# A helical minibinder on the surface of a DUF7344 protein

The starting design was an 89-residue minibinder that laid helices 1 and 5 against a largely helical face of its target, a DUF7344 domain-containing protein from Halobacteria. All structures and binding outcomes here were computed, and none was tested experimentally.

Target sequence: MKPDAGSNVDQFALNAGTDASTDLPLELEDFFQLLADEQTRYILYLLTERGGTVPISELEDRFDDEQAAIRLHHEKLPRLADYRLVDFDHEAGAVTPTRRCDELRTVLESVREFDGDADDFVAQIQR

Starting binder: STALVFKALADATRLLRLVAKRQGVAAREQLVKAVEEGKLSAEDIKEIVRQAERLTGKSSSALLRVIDQGDPELVKRIFSQALKAIRAV

Modelled complex:
């Protein structure tokens, strides 16, 4: 797939600047694929609820699975960073939602409404 | 389940891209127009999937069943909001 499926992608790239090798365009299919993953949904819910930087240790504490914590650091957060949805600061051990993530707030709120189990997860992290 | 719904929505989006590639921009413009006019219903999504099935030969019966069994107004809202926020199909 060229991320430029013709004229629509060209307009997007023009307005967003030059597409770099470390800056994957977020297309609708990619977004829904991300949402199919429960841990990814929960990360996005927390980030949109918090509206700011979250320590990675806080995410690790909420996932009740040591392998989930490993995947968070090595798979989930790097993937979200590749799509420019988060800034992943390895040195500080923190993750910050980007403007692109903030632009998705309305749809993520609807997704969270659909995802009943997520209310328990977010409530535990409200600190 | 929520994972199945979003897997199905991803598949539907891929099929729409394949249809738009084969038919040019006309099919994509029809979808964008329907979203802009606020007329994208759960039934509209199912019809888009059926059109993709006719054009590609791939069955999407699992996706249609997921849409019918879920909360179709909420699924419609999610799809419409995502399409507007991301601006591409």
């Amino acid at each position: 797939m060229k991320p430029d499926a013709g004229s629509n992608v060209d307009q997007f790239a023009l307005n967003a600047g030059t597409d770099a090798s470390t800056d994957l365009p977020l297309e609708l299919e990619d977004f829904f694929q991300l949402l199919a993953d429960e841990q990814t949904r929960y990360i996005l819910y927390l980030l949109t609820e918090r509206g700011g930087t979250v320590p990675i240790s806080e995410l690790e504490d909420r996932f009740d699975d040591e392998q989930a914590a490993i995947r968070l650091h090595h798979e989930k957060l790097p993937r979200l960073a590749d799509y420019r949805l988060v800034d992943f600061d390895h040195e500080a051990g923190a993750v910050t939602p980007t403007r692109r993530c903030d632009e998705l707030r309305t749809v993520l709120e609807s997704v969270r409404e659909f995802d009943g189990d997520a209310d328990d997860f977010v409530a535990q992290i409200q600190r | 389940s929520t994972a199945l719904v979003f897997k199905a929505l991803a598949d539907a989006t891929r099929l729409l891209r394949l249809v738009a590639k084969r038919q040019g921009v006309a099919a994509r413009e029809q979808l964008v127009k329907a979203v802009e006019e606020g007329k994208l219903s759960a039934e509209d999504i199912k019809e888009i999937v059926r059109q993709a099935e006719r054009l590609t030969g791939k069955s999407s019966s699992a996706l249609l069943r997921v849409i019918d069994q879920g909360d179709p107004e909420l699924v419609k809202r999610i799809f419409s909001q995502a399409l507007k926020a991301i601006r591409a199909v």

Helix 1 ran from T2, hydrogen-bonded to target D115, to R14 and R17, which met an acidic patch formed by target E27 and E29. In between, binder F6, L9 and A10 gathered around target F32. From helix 5, L74, V75 and I78 lay against target F114, R77 paired with target E113, and A82 rested on target F31 and F32. Each mutant was made from and compared with the template, meaning the best design at that point.

## Around target F32 and the ends of helix 1

With A82→T/R87→Q, both in helix 5, predicted binding came out far weaker than for the template. T82 kept alanine's contacts with target F31 and F32 and also reached L28, while position 87 had no steady partner either way. A branched, partly polar side chain may have suited this hydrophobic spot poorly, although the substitutions were not separated.

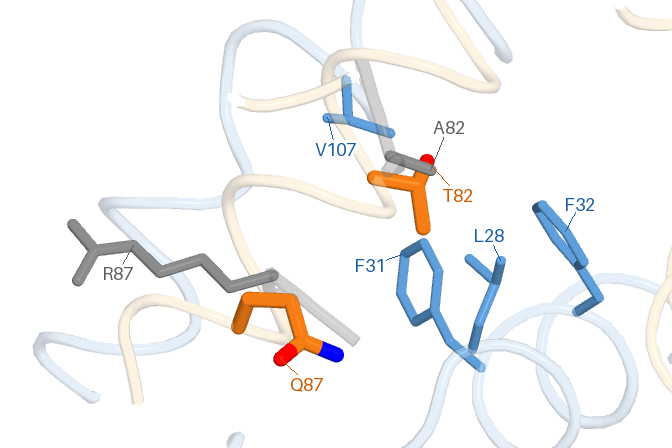
A82→T/R87→Q near target L28, F31, F32 and V107, with old side chains gray, new ones orange and target residues blue. In every panel, a dashed line is a polar contact in that particular model; the text counts only contacts that most of the models share.

A10→Y/I78→T, one in each contact helix, was likely a large setback. Y10 added target E29 to alanine's contacts with F32 and Q33, but T78 gave up isoleucine's packing against target S110, V111 and F114. The binder shifted, and its R14 lost the salt bridge to target E29. Either the bulk at 10 or the loss of hydrophobic surface at 78 could have been responsible.

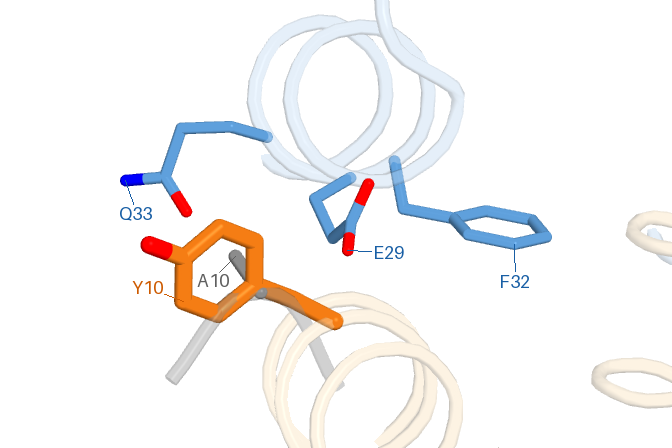
A10→Y beside target E29, F32 and Q33.

Under T2→S/R17→K, at opposite ends of helix 1's contact face, modelled binding was essentially unaffected. Serine kept a hydroxyl and the hydrogen bond to target D115, but lacked threonine's packing against target R41, F114 and D115. Lysine paired with target E27 and let go of E29. These peripheral losses seemed tolerable, and the template stayed as it was.

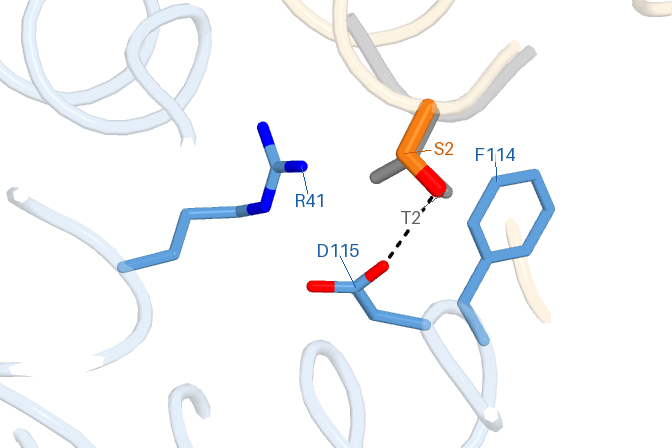
T2→S beside target R41, F114 and D115.

With L9→Y/A82→I, computed binding came out weaker. In helix 1, Y9 still met target F32, while in helix 5, I82 exchanged target F31 for L28 and kept F32. The binder moved, drawing its T2 and V5 off target F114. Enlarging both side chains beside the same aromatic ring may have forced that movement.

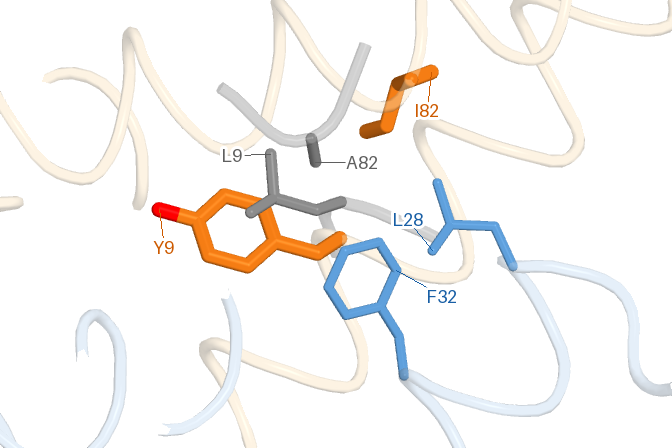
L9→Y/A82→I near target L28 and F32, with the old binder overlaid on the new pose.

A10→S, alone in helix 1, was likely a wash. Serine stayed against target F32 and replaced alanine's packing on target Q33 with hydrogen bonds to Q33 and the E29 backbone. The new bonds perhaps only repaid the cost of stripping water from the hydroxyl. Alanine was retained.

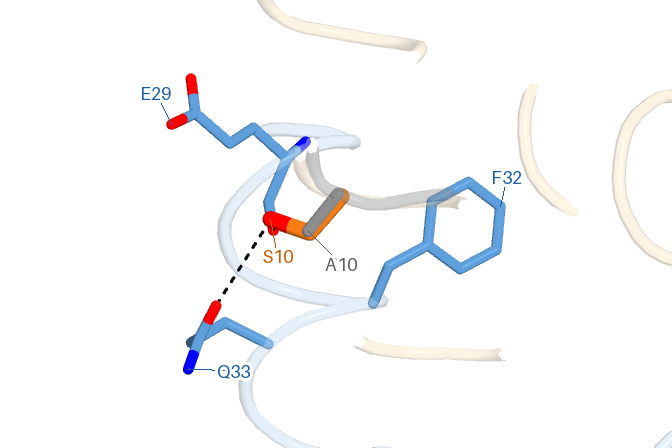
A10→S beside target E29, F32 and Q33.

## Along helix 1, between target E27 and A36

Under R17→K/A52→G, predicted binding was better, and this mutant became the template. As before, K17 held the salt bridge to target E27 and dropped arginine's link to E29. Position 52, in helix 3, had no steady contact as alanine or glycine. The contacts did not explain the gain, and since neither substitution was tried alone, neither could take the credit.

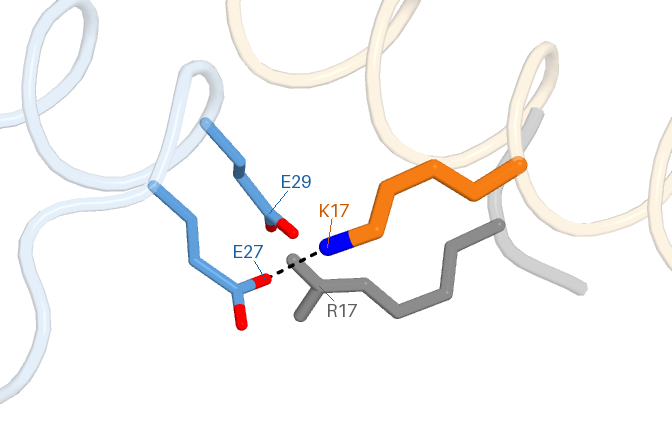
R17→K near target E27 and E29, with the old binder overlaid on the new pose.

With A3→Y/F6→E, near the start of helix 1, predicted binding came out far weaker. A3 had only grazed target A36 and R41, whereas F6 had nestled among target F32, L35, A36, V111 and F114. The mutant could not be placed reliably on the target, so its contacts were unknown. Putting a carboxylate into that hydrophobic pocket was a plausible cause, though the tyrosine might also have interfered.

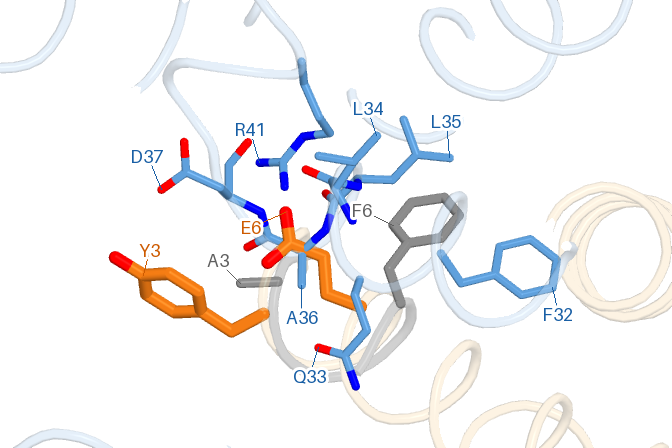
A3→Y/F6→E overlaid on the template's pose, near target F32, L35, A36 and R41.

T13→N, farther along the helix, was likely a setback. Threonine had packed against target L28 and E29, but asparagine kept only L28, and neighbouring binder R14 also lost its packing on target E29. Threonine's compact shape and methyl group probably fitted this border between hydrophobic and acidic surface better than an amide did.

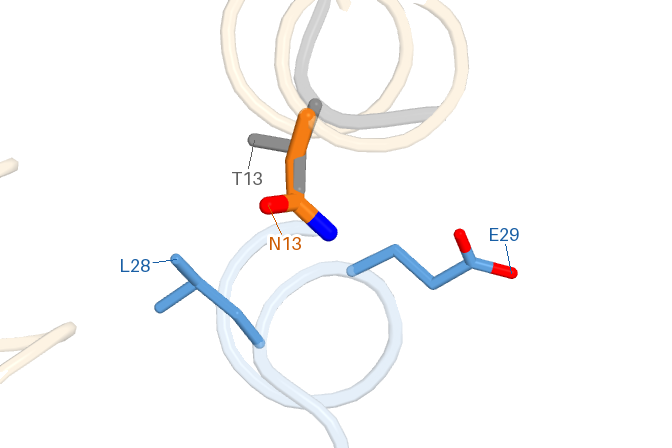
T13→N near target L28 and E29, with the old binder overlaid on the new pose.

## Helix 5 against target S110 to F114

Under Q81→M, in helix 5, modelled binding was better, and methionine entered the template. Glutamine had touched target V107 and hydrogen-bonded to S110; methionine lay along target S110, V111, E113 and F114. The binder shifted, its F6 trading target F32 for R41 and its T2 losing the hydrogen bond to target D115. The flexible, nonpolar side chain may have helped by favoring this new seating.

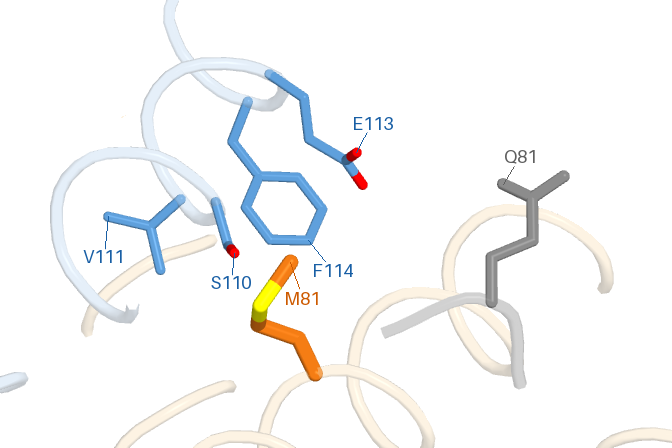
Q81→M near target S110, V111, E113 and F114, with the old binder overlaid on the new pose.

With A10→N/I78→S, computed binding came out far weaker. N10 hydrogen-bonded to the backbone of target E29 but lost alanine's packing on F32 and Q33. I78 had by now only brushed target F114, and serine made no steady contact. The pose moved, breaking the salt bridge from binder R77 to target E113. Both mutants with a polar residue at 78 had thus fared badly, but both also altered position 10, leaving the cause unresolved.

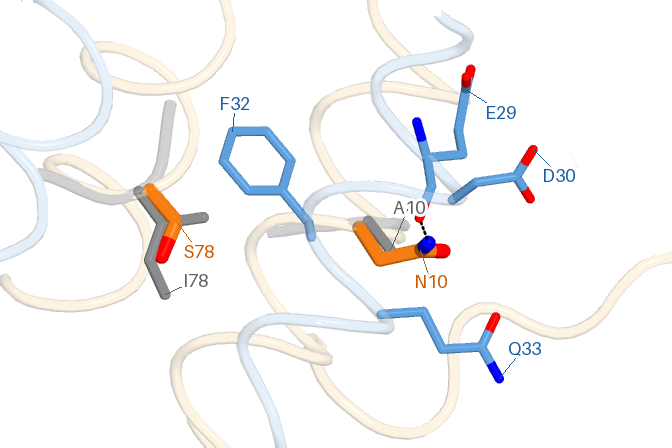
A10→N/I78→S with target E29, D30, F32 and Q33, the old binder overlaid on the new pose.

K21→R/V35→I, in helices 1 and 2, was predicted to make little difference. Neither position engaged the target steadily before or after, and both substitutions were conservative, one keeping a positive charge and the other a branched hydrocarbon. The pair was not carried forward.

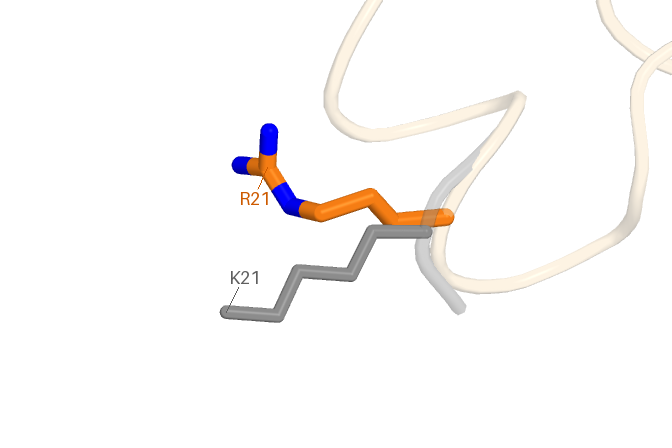
K21→R, with no target residue near enough to be drawn.

Under V35→I/M81→Q, predicted binding was better, and the mutant became the template. The restored glutamine stayed near methionine's site, packing against target S110, E113 and F114 and hydrogen-bonding to E113 and to both side chain and backbone of S110. Binder L9 gained target V111, while I35 still had no steady partner.

Those hydrogen bonds offered a possible explanation, but glutamine had earlier lost to methionine, so its value seemed to depend on the pose. I35 might have acted indirectly, although it had brought no gain alongside K21→R, and the contacts revealed no mechanism.

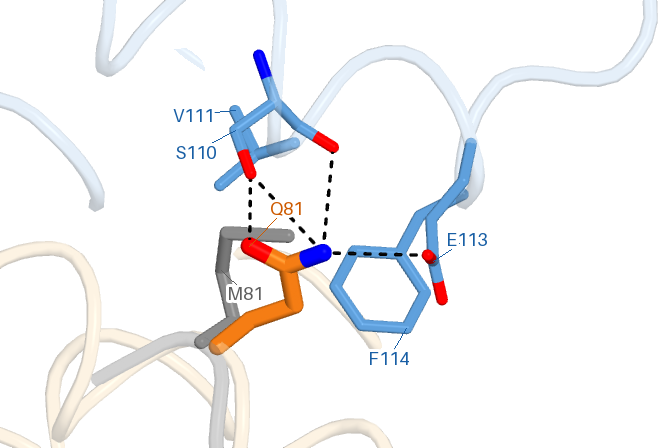
M81→Q beside target S110, V111, E113 and F114.

## The hydrophobic patch between target A36 and F114

With A3→W/V5→L, early in helix 1, modelled binding came out weaker. For all its size, tryptophan touched only target A36, as alanine had, and leucine lost valine's contact with target F114. Binder L74 also came off target F114, and binder L9 off target V111. The added bulk appeared to loosen the existing packing, which a new hydrogen bond from binder K7 to target Q33 did not offset.

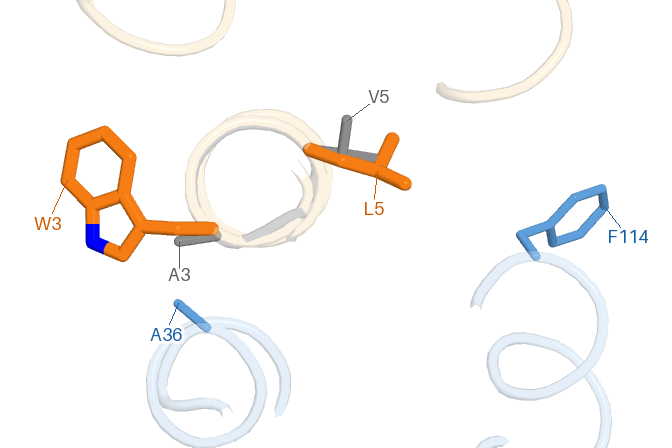
A3→W/V5→L beside target A36 and F114.

F6→L was likely a step backward. Leucine preserved the contacts with target L35, A36, R41 and V111 but no longer reached F114, and the salt bridge between binder R77 and target E113 disappeared. As a lone substitution, it suggested that hydrophobicity was not enough here and that the pocket favored the reach and flat face of the ring.

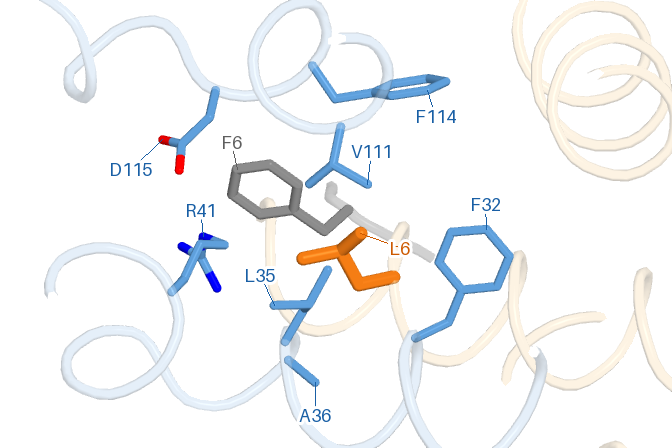
F6→L among target F32, L35, A36, R41, V111 and F114.

Under A3→L/F6→V, computed binding was far worse. L3 simply kept alanine's contact with target A36. V6 touched target F32, L35 and A36 but lost R41, V111 and F114, so it no longer spanned the two sides of the pocket. The larger penalty fitted a further shortening at position 6, though a contribution from L3 could not be excluded.

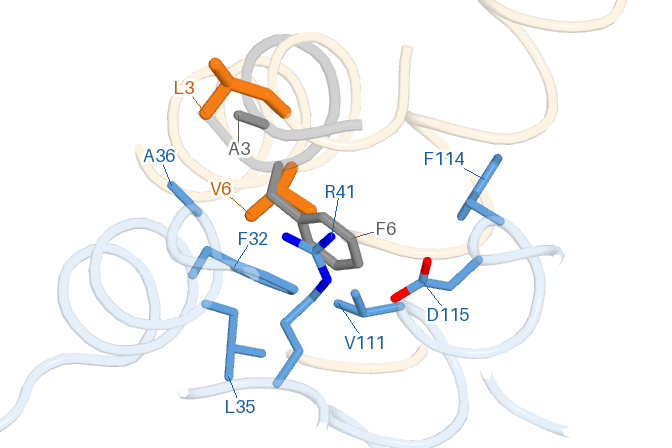
A3→L/F6→V among target F32, L35, A36, R41, V111 and F114.

With L9→I/Q81→F, in helices 1 and 5, predicted binding came out weaker. I9 kept target F32 and F114 but lost V111. F81 packed against target F32, S110, V111 and F114, yet its ring could not replace glutamine's hydrogen bonds. The binder shifted and its F6 parted from target F114, so the new aromatic packing may have come at the expense of the old.

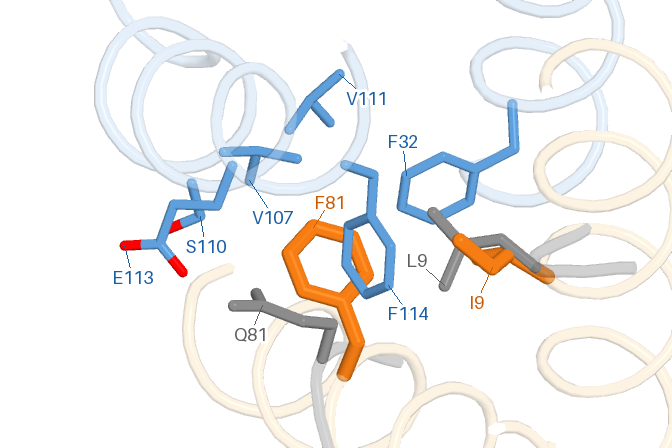
L9→I/Q81→F near target F32, V107, S110, V111, E113 and F114.

L9→I by itself was likely a setback. Isoleucine again held target F32 and F114 while missing V111, and as the pose moved, binder T13 left target F32 and binder R77 lost its salt bridge to target E113. Because leucine and isoleucine are isomers, this pointed to shape: branching next to the backbone probably fitted less well. It also meant that F81 was not needed to explain the preceding loss.

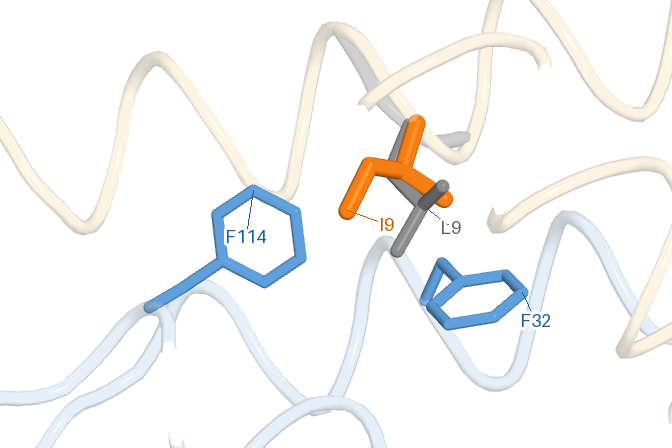
L9→I near target F32 and F114, with the old binder overlaid on the new pose.

## The interface as a whole

The best design carried R17→K/V35→I/A52→G, with position 81 back at glutamine. It was predicted to bind far better than the start, through a confidently modelled interface. Of the substituted residues only K17 touched the target, so their direct contacts left much of the gain unexplained.

Final binder: STALVFKALADATRLLKLVAKRQGVAAREQLVKAIEEGKLSAEDIKEIVRQGERLTGKSSSALLRVIDQGDPELVKRIFSQALKAIRAV

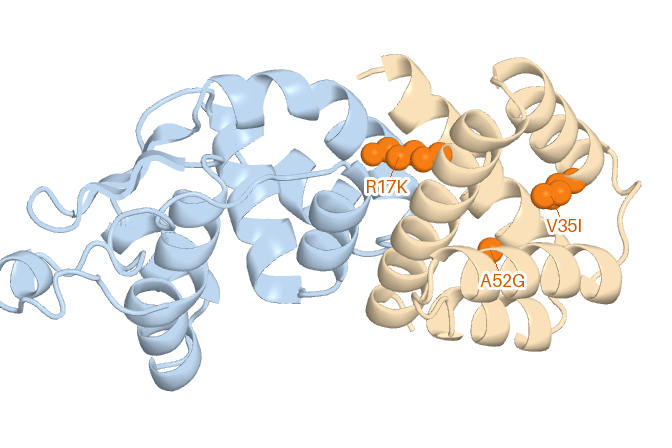
The final complex, with the target pale blue, the binder pale orange and side chains that differ from the start shown as orange spheres.

The predictions favored a binder that closely fitted the hydrophobic surface formed by target F32, L35, V111 and F114. Helix 1 carried most of that fit, with an aromatic phenylalanine at 6, leucine in preference to isoleucine at 9, a small alanine or serine at 10, and threonine at 13 against target L28 and E29. Binder V5, L74 and I78 completed the nonpolar cover of target F114. At the rim, the favored design placed positive side chains at 17, facing target E27 and E29, and at 77, facing target E113. Position 81 did well with a long, flexible side chain, which in the final pose was a glutamine hydrogen-bonded to target S110 and E113.

The predictions argued most directly against shrinking binder F6, branching position 9 next to the backbone, or putting asparagine at 13. Less certainly, because the evidence came from paired substitutions, they also disfavored a charge at 6, a small polar residue at 78, and extra bulk at 3, 5, 10 or 82.